The starting design is a 63-residue helical minibinder set against the urease accessory protein UreE from Weeksellaceae. All structures and binding effects described here come from computation, not from laboratory measurement.

Target sequence: MENQLVIIDEIQSKTEEVENILDQLTIEWFEIRKQKITRKTTAGLTLELRLQTKNEWQNGDRLFHENKLIALVYIKPCLCIQFSAKSKSDAADFCYFVGNRHLPIYWKNDDDNQLLLPYDGRMYEQLLTRYQDKIQLVEAQLISEFLLKNLVKN

Starting design: MKTLRELAAEAFEEFAEHPEKLRRFIGDDDDDDDDDDAGFLLRYLVAIAQISDEEFRRIIESQ

Backbone model:
Amino acid sequence: MENQLVIIDEIQSKTEEVENILDQLTIEWFEIRKQKITRKTTAGLTLELRLQTKNEWQNGDRLFHENKLIALVYIKPCLCIQFSAKSKSDAADFCYFVGNRHLPIYWKNDDDNQLLLPYDGRMYEQLLTRYQDKIQLVEAQLISEFLLKNLVKN
Amino acid sequence: MKTLRELAAEAFEEFAEHPEKLRRFIGDDDDDDDDDDAGFLLRYLVAIAQISDEEFRRIIESQ
Repeated sequence: MENQLVIIDEIQSKTEEVENILDQLTIEWFEIRKQKITRKTTAGLTLELRLQTKNEWQNGDRLFHENKLIALVYIKPCLCIQFSAKSKSDAADFCYFVGNRHLPIYWKNDDDNQLLLPYDGRMYEQLLTRYQDKIQLVEAQLISEFLLKNLVKN
Repeated sequence: MKTLRELAAEAFEEFAEHPEKLRRFIGDDDDDDDDDDAGFLLRYLVAIAQISDEEFRRIIESQ
């Protein structure tokens, strides 16, 4: 019987270098803290991976077997609610709304202009009604580096 | 032209300088837990503005 299970024995953070490997292990944004994942890559290779010393899976994590790069972790883009403000009044109103509901929010990227929430139909209808043209639906990656930290502590 | 970070910082500073605007913004409720509402508003503003603890204390103490 052919065995396509590959056990990943080393994980390295992404680098700025271009990787020649095209195979990807796709995970959802809410799976980044799973201790063990067994899953097929885009090319059909079944991988078993464990977090080891990491706290979370990160987009672009490099997965090795016997010193050979096998695949990159890819956090799948998902439907998100995007908020943009044009005034301090809008920013304050949004913070009041999401703060009272303890909603997780992410920076879309590091340009300091747009926030994302994971899509929820009820939440989308409420936000659209309240903020109208400041709300858009986009596909984006929810990456933990951009999660606004410490919002639920204290 | 202004980033969301800058807008949130301006909103926080305005509420710090003019606490009556914060009260009007959250409303005059019947003594229910209004402190939680204001606390979450300010916490989200501080987080979006990326205001450090030192900067927060400096702003509050300047009032």

The binder's first three helices gather around the target helix that runs from Lys88 to Asn100. Near the binder's N-terminus, Leu4 sits among the target's Phe83, Ala91, Trp107 and Leu115, while binder Arg5 pairs with target Asp112. The binder's second helix covers target Tyr96, and its third runs across target Cys95, Gly99, Ile105 and Leu151.

Each step edits the binder and is compared with the template, the best design so far, beginning with the starting design.

## Step 1: Positions 15 and 44

Problem: What happens with Phe15Gln in the first helix and Tyr44Phe in the third?

Solution: The pair is predicted to impair binding severely, leaving no reliable pose. In the template, Phe15 rests on target Ala92, and Tyr44 hydrogen-bonds to the backbone of target Leu103. Glutamine is more polar than phenylalanine, and phenylalanine lacks tyrosine's hydroxyl, so either edit could be responsible.

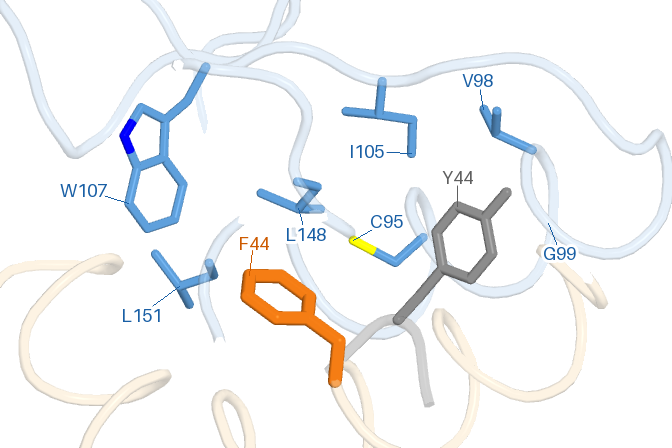
Tyr44Phe near target Cys95, Val98 and Ile105, with the old side chain gray, the new one orange and target residues blue. The close-ups each come from a single predicted structure, whose polar contacts are dashed; the text counts only contacts that most of the models share.

## Step 2: Positions 41 and 44

Problem: How do Leu41Phe and Tyr44Leu fare in the third helix?

Solution: This variant scores below the template. Phe41 keeps leucine's contacts with target Ala92, Cys95 and Tyr96, but Leu44 loses target Val98, Gly99 and the hydrogen bond to Leu103. Binder Ile26 and Asp37 also leave target Tyr96. Tyrosine's reach and hydroxyl probably matter, though neither edit is tested alone.

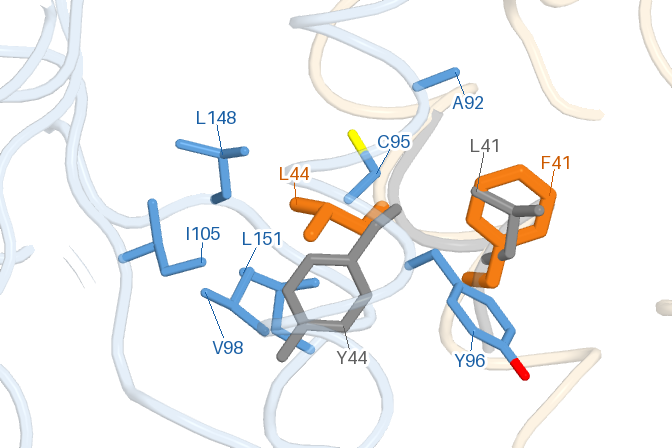
Tyr44Leu and Leu41Phe beside target Ala92, Cys95, Tyr96 and Ile105.

## Step 3: Position 5

Problem: What does Arg5Trp do at the start of the first helix?

Solution: By the model, the variant is far less likely to bind, and its placement is uncertain. Arg5 forms a salt bridge with target Asp112, alongside a hydrogen bond between their backbones. Bulky, uncharged tryptophan cannot supply that charge pairing, a plausible cause.

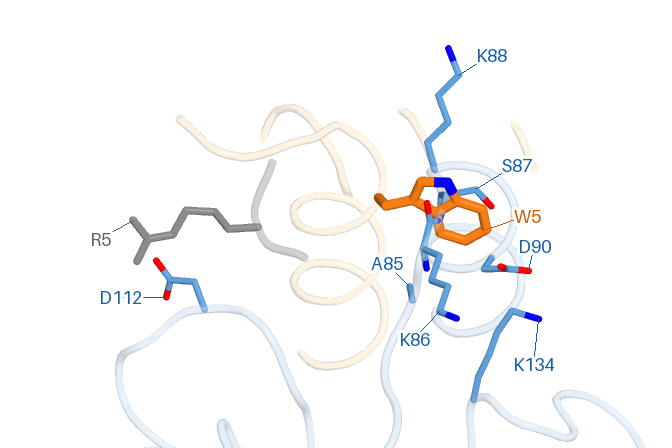
Arg5Trp laid onto the template's pose, near target Lys86, Ser87 and Asp112.

## Step 4: Position 3

Problem: What follows from Thr3Leu, just ahead of the first helix?

Solution: It scores far below the template, with no dependable docking. Thr3 lies against target Asp112 and Asn113. A larger, greasy side chain may suit this polar loop poorly, and threonine may also help cap the binder's helix.

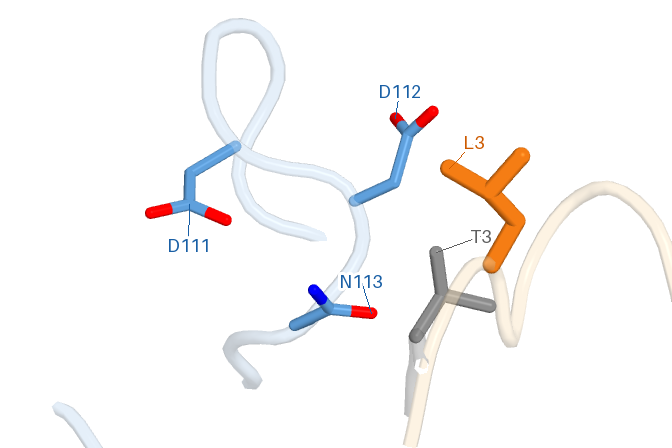
Thr3Leu beside target Asp111, Asp112 and Asn113.

## Step 5: Positions 5 and 40

Problem: How does the design respond to Arg5Lys with Phe40Asn in the third helix?

Solution: The edits are predicted to impair binding greatly, and no convincing complex forms. Lysine keeps the charge but lacks arginine's forked tip for engaging target Asp112. Asparagine removes the ring that lies on target Gly99 and His102. This step cannot separate the two effects.

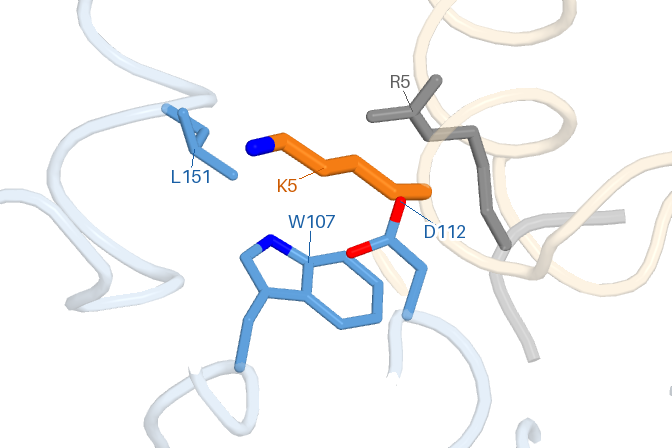
Arg5Lys with target Trp107 and Asp112.

## Step 6: Position 45

Problem: What is the effect of Leu45Tyr in the third helix?

Solution: The model makes this variant much less likely to bind and cannot place it with confidence. Leu45 touches Cys95 on the target helix, where a long ring with a polar tip may simply not fit.

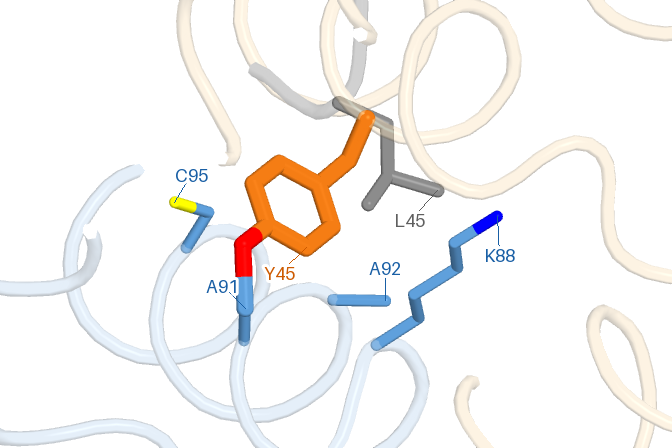
Leu45Tyr near target Ala91, Ala92 and Cys95.

## Step 7: Positions 7 and 43

Problem: What comes of Leu7Phe in the first helix and Arg43Lys in the third?

Solution: The pair is predicted to improve binding and becomes the template. Phe7 covers the same target stretch as leucine, Ala85 to Lys88, perhaps more fully with its flat ring. Lys43, like arginine, only grazes the target near Leu151. Binder Leu4 gains a hydrogen bond involving the backbone with target Asn113, while Thr3 loses target Asp112. The credit belongs to the pair.

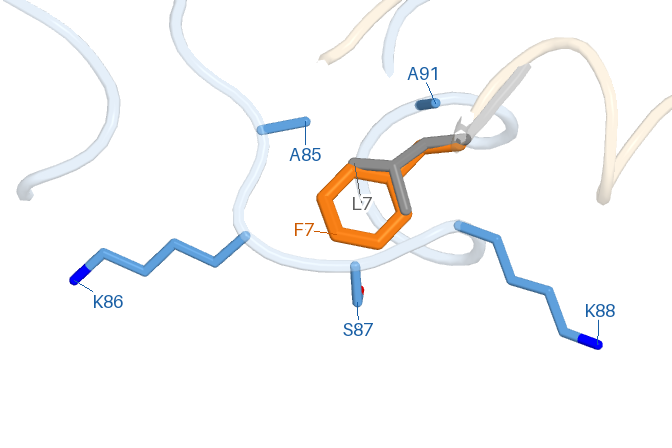
Leu7Phe against target Ala85, Lys86, Ser87 and Lys88.

## Step 8: Positions 25 and 43

Problem: How does Phe25Leu, in the second helix, fare with Lys43Leu?

Solution: The variant is less likely to bind, by the model. Phe25 spans target Ala92, Asp93 and Tyr96, whereas leucine reaches only Ala92. Position 43 stays marginal, and binder Leu4 loses target Ala91. The missing ring is the likelier explanation, although it is not isolated.

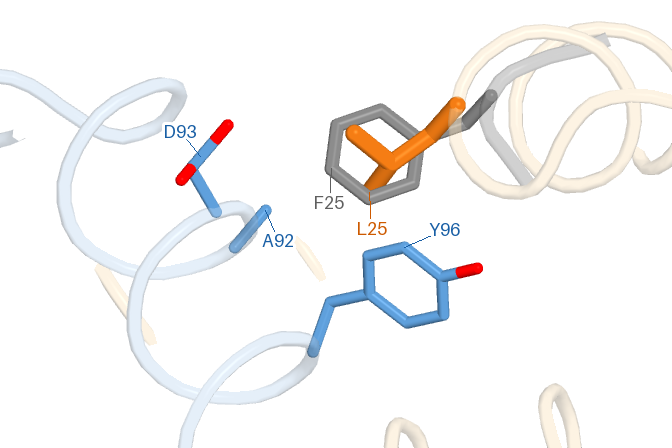
Phe25Leu beside target Ala92, Asp93 and Tyr96.

## Step 9: Position 4

Problem: What does Leu4Ile do in the first helix?

Solution: It is predicted to impair binding. Isoleucine stays among target Phe83, Trp107 and Leu115 but trades Ala91 for Ala85. Binder Arg5 and Gln50 lose hydrogen bonds to target Asp112, and binder Tyr44 leaves target Ile105. Branching closer to the backbone seems to shift how the binder sits.

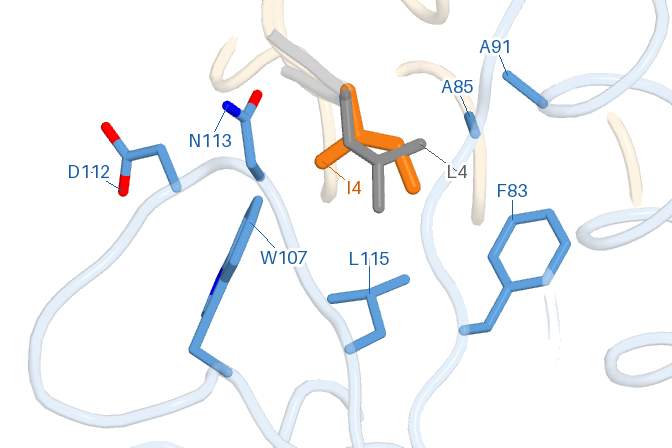
Leu4Ile among target Phe83, Ala91, Trp107 and Leu115.

## Step 10: Positions 4 and 43

Problem: And what of Leu4Trp together with Lys43Ile?

Solution: This combination scores far below the template and yields no trustworthy pose. Tryptophan probably overfills the site that leucine occupies between target Phe83 and Trp107. Lys43 hardly meets the target, though its replacement may contribute.

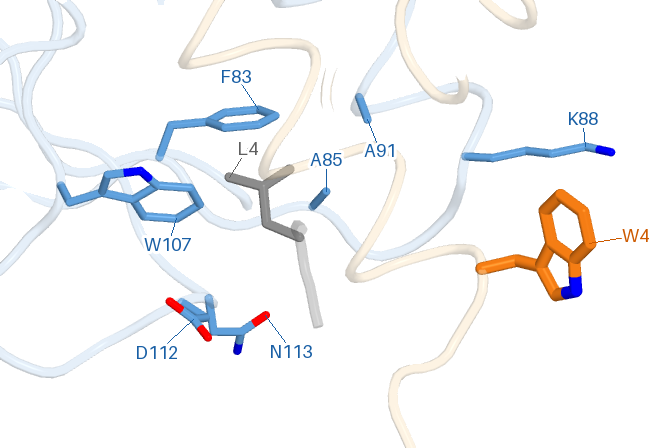
Leu4Trp laid onto the template's pose, near target Phe83, Ala91 and Trp107.

## Step 11: Positions 37 and 40

Problem: What happens with Asp37Asn and Phe40Asn, early in the third helix?

Solution: By the model, this design is more likely to bind, and it is the new template. Asn37 stays on target Tyr96, while Asn40 keeps target Gly99 and gives up His102. The contacts do not explain the gain, though shedding a charge after the binder's long aspartate run may help. Asn40 is tolerated here, which turns suspicion in step 5 toward Arg5Lys.

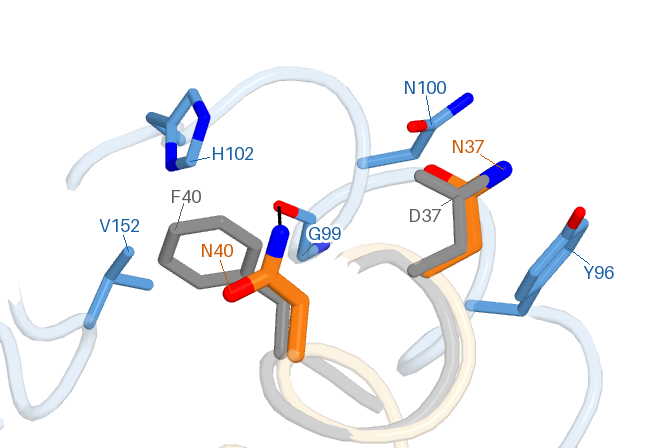
Phe40Asn and Asp37Asn near target Tyr96, Gly99, Asn100 and His102.

## Step 12: Position 17

Problem: How does Glu17Gln fare in the first helix?

Solution: It scores about level with the template and is not kept. Neither side chain makes lasting contact with the target, so this charge appears to matter little.

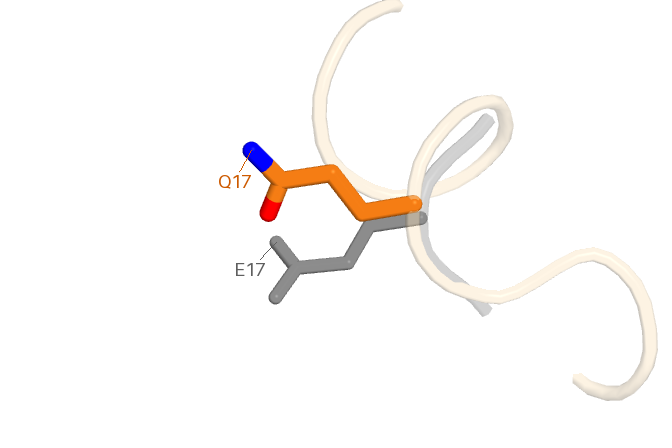
Glu17Gln, with no target residue close enough to draw.

## Step 13: Positions 8 and 37

Problem: What results from Ala8Asp in the first helix, combined with Asn37Asp?

Solution: The pair is predicted to impair binding sharply, with no settled pose. Ala8 just brushes target Ala91, and a charge so near that nonpolar surface may be costly. Asp37 docks against target Tyr96 in earlier templates, so Asp8 is the stronger suspect.

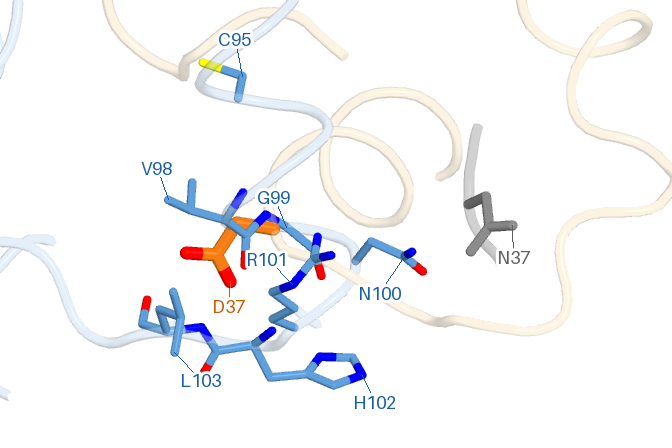
Asn37Asp laid onto the template's pose, near target Gly99, Asn100 and Arg101.

## Step 14: Position 48

Problem: What does Ile48Val do late in the third helix?

Solution: It scores above the template and replaces it. Valine keeps target Trp107 and Leu115, gives up Ile105 and Leu148, and picks up Cys95. Binder Thr3 gains contact with target Asn113, while Leu41 loses target Ala92. One carbon fewer may let the helix settle more comfortably into this hydrophobic patch.

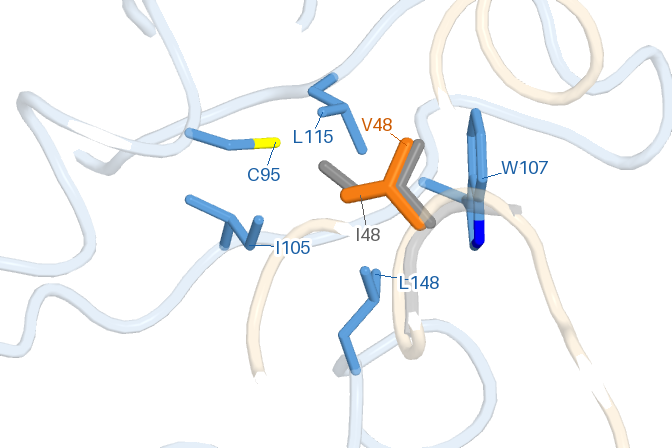
Ile48Val among target Cys95, Ile105, Trp107 and Leu115.

## Step 15: Positions 36 and 43

Problem: What changes with Asp36Glu, in the acidic loop, and Lys43Arg?

Solution: Predicted binding is essentially unchanged, and the template stays. Position 36 has no regular target partner either way. Lys43 now rests on target Leu151, near the like-charged Lys153, whereas arginine hydrogen-bonds to the backbone of target Asn154. Binder Asp29 loses its hydrogen bond to target Tyr96, so gains and losses may cancel.

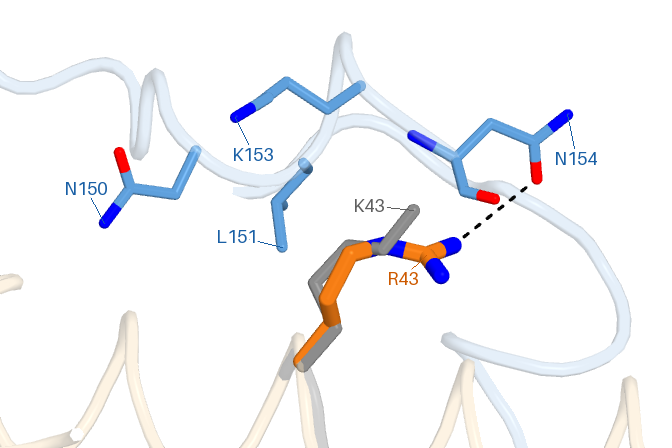
Lys43Arg near target Leu151, Lys153 and Asn154.

## Step 16: Positions 5 and 60

Problem: How does Arg5Lys fare with Ile60Leu in the fourth helix?

Solution: The variant is far less likely to bind, by the model, which finds no firm placement. Ile60 makes no sustained target contact, so the likelier cause is the loss of arginine's hold on target Asp112.

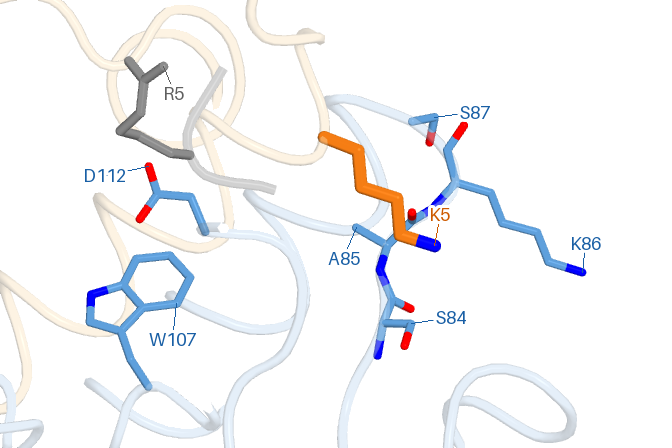
Arg5Lys laid onto the template's pose, near target Lys86, Trp107 and Asp112.

## Step 17: Positions 5 and 61

Problem: What if Arg5Lys comes with Glu61Ala, also in the fourth helix?

Solution: It scores far below the template, again without a credible pose. Glu61 has no steady partner on the target. Arg5Lys has now fared badly with three different companion edits, suggesting that positive charge alone is not enough for target Asp112.

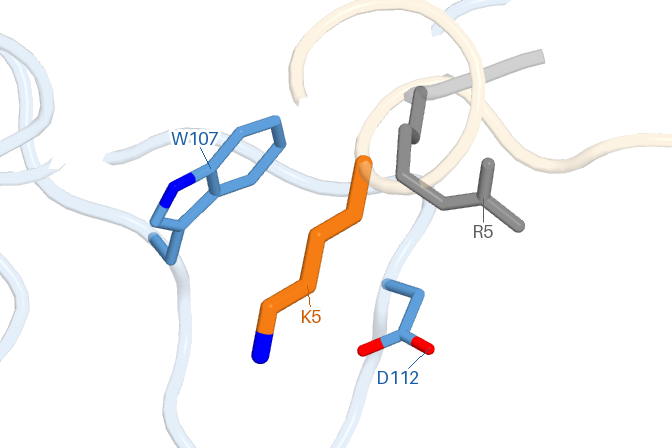
Arg5Lys beside target Trp107 and Asp112.

## Step 18: Position 39

Problem: What is the effect of Gly39Leu in the third helix?

Solution: The edit is predicted to impair binding heavily, leaving the docking unresolved. Gly39 has no consistent target contact, so the interface contacts offer no explanation. Leucine may crowd the binder's own fold.

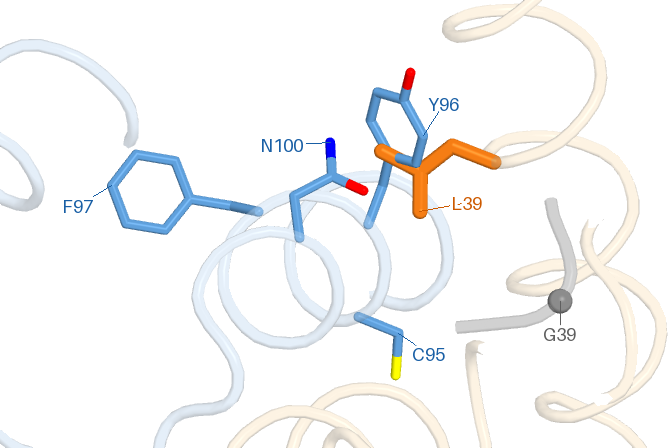
Gly39Leu laid onto the template's pose, near target Tyr96, Phe97 and Asn100.

## What the target wants

The best design is the template from step 14, carrying Leu7Phe, Asp37Asn, Phe40Asn, Arg43Lys and Ile48Val. It scores far above the start, and its interface is confidently predicted.

Final design: MKTLREFAAEAFEEFAEHPEKLRRFIGDDDDDDDDDNAGNLLKYLVAVAQISDEEFRRIIESQ

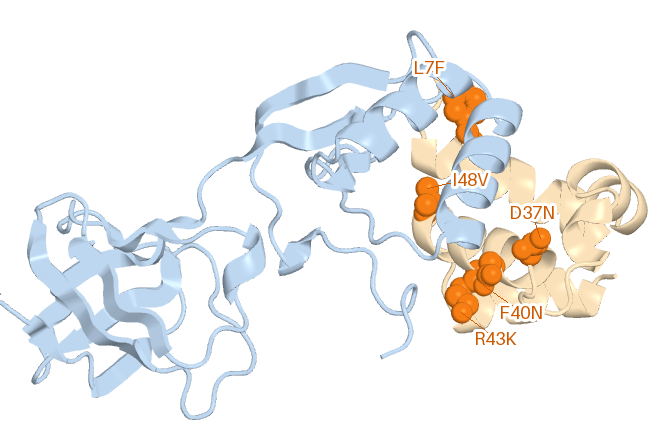
The whole final complex, with the target pale blue, the binder pale orange and side chains that differ from the start as orange spheres.

The predictions favor closely fitted aliphatic side chains on the target's hydrophobic surface: binder Leu4 between target Phe83 and Trp107, Leu45 on target Cys95, and Val48 against target Trp107 and Leu115. At the target's Asp112 loop, they favor small, polar Thr3 and arginine at position 5.

With less certainty, because the edits come in pairs, they favor aromatic rings along the target helix: binder Phe7 by target Lys88, Phe15 and Phe25 on target Ala92, and Tyr44 reaching the backbone of target Leu103. Neutral, polar asparagines at binder positions 37 and 40 suit the helix's far end.

The model argues against extra bulk at binder positions 3, 4, 39 and 45, isoleucine at 4, replacing Arg5 even with lysine, and probably a charge at 8. Conservative edits at 17, 36 and 43 appear to make little difference.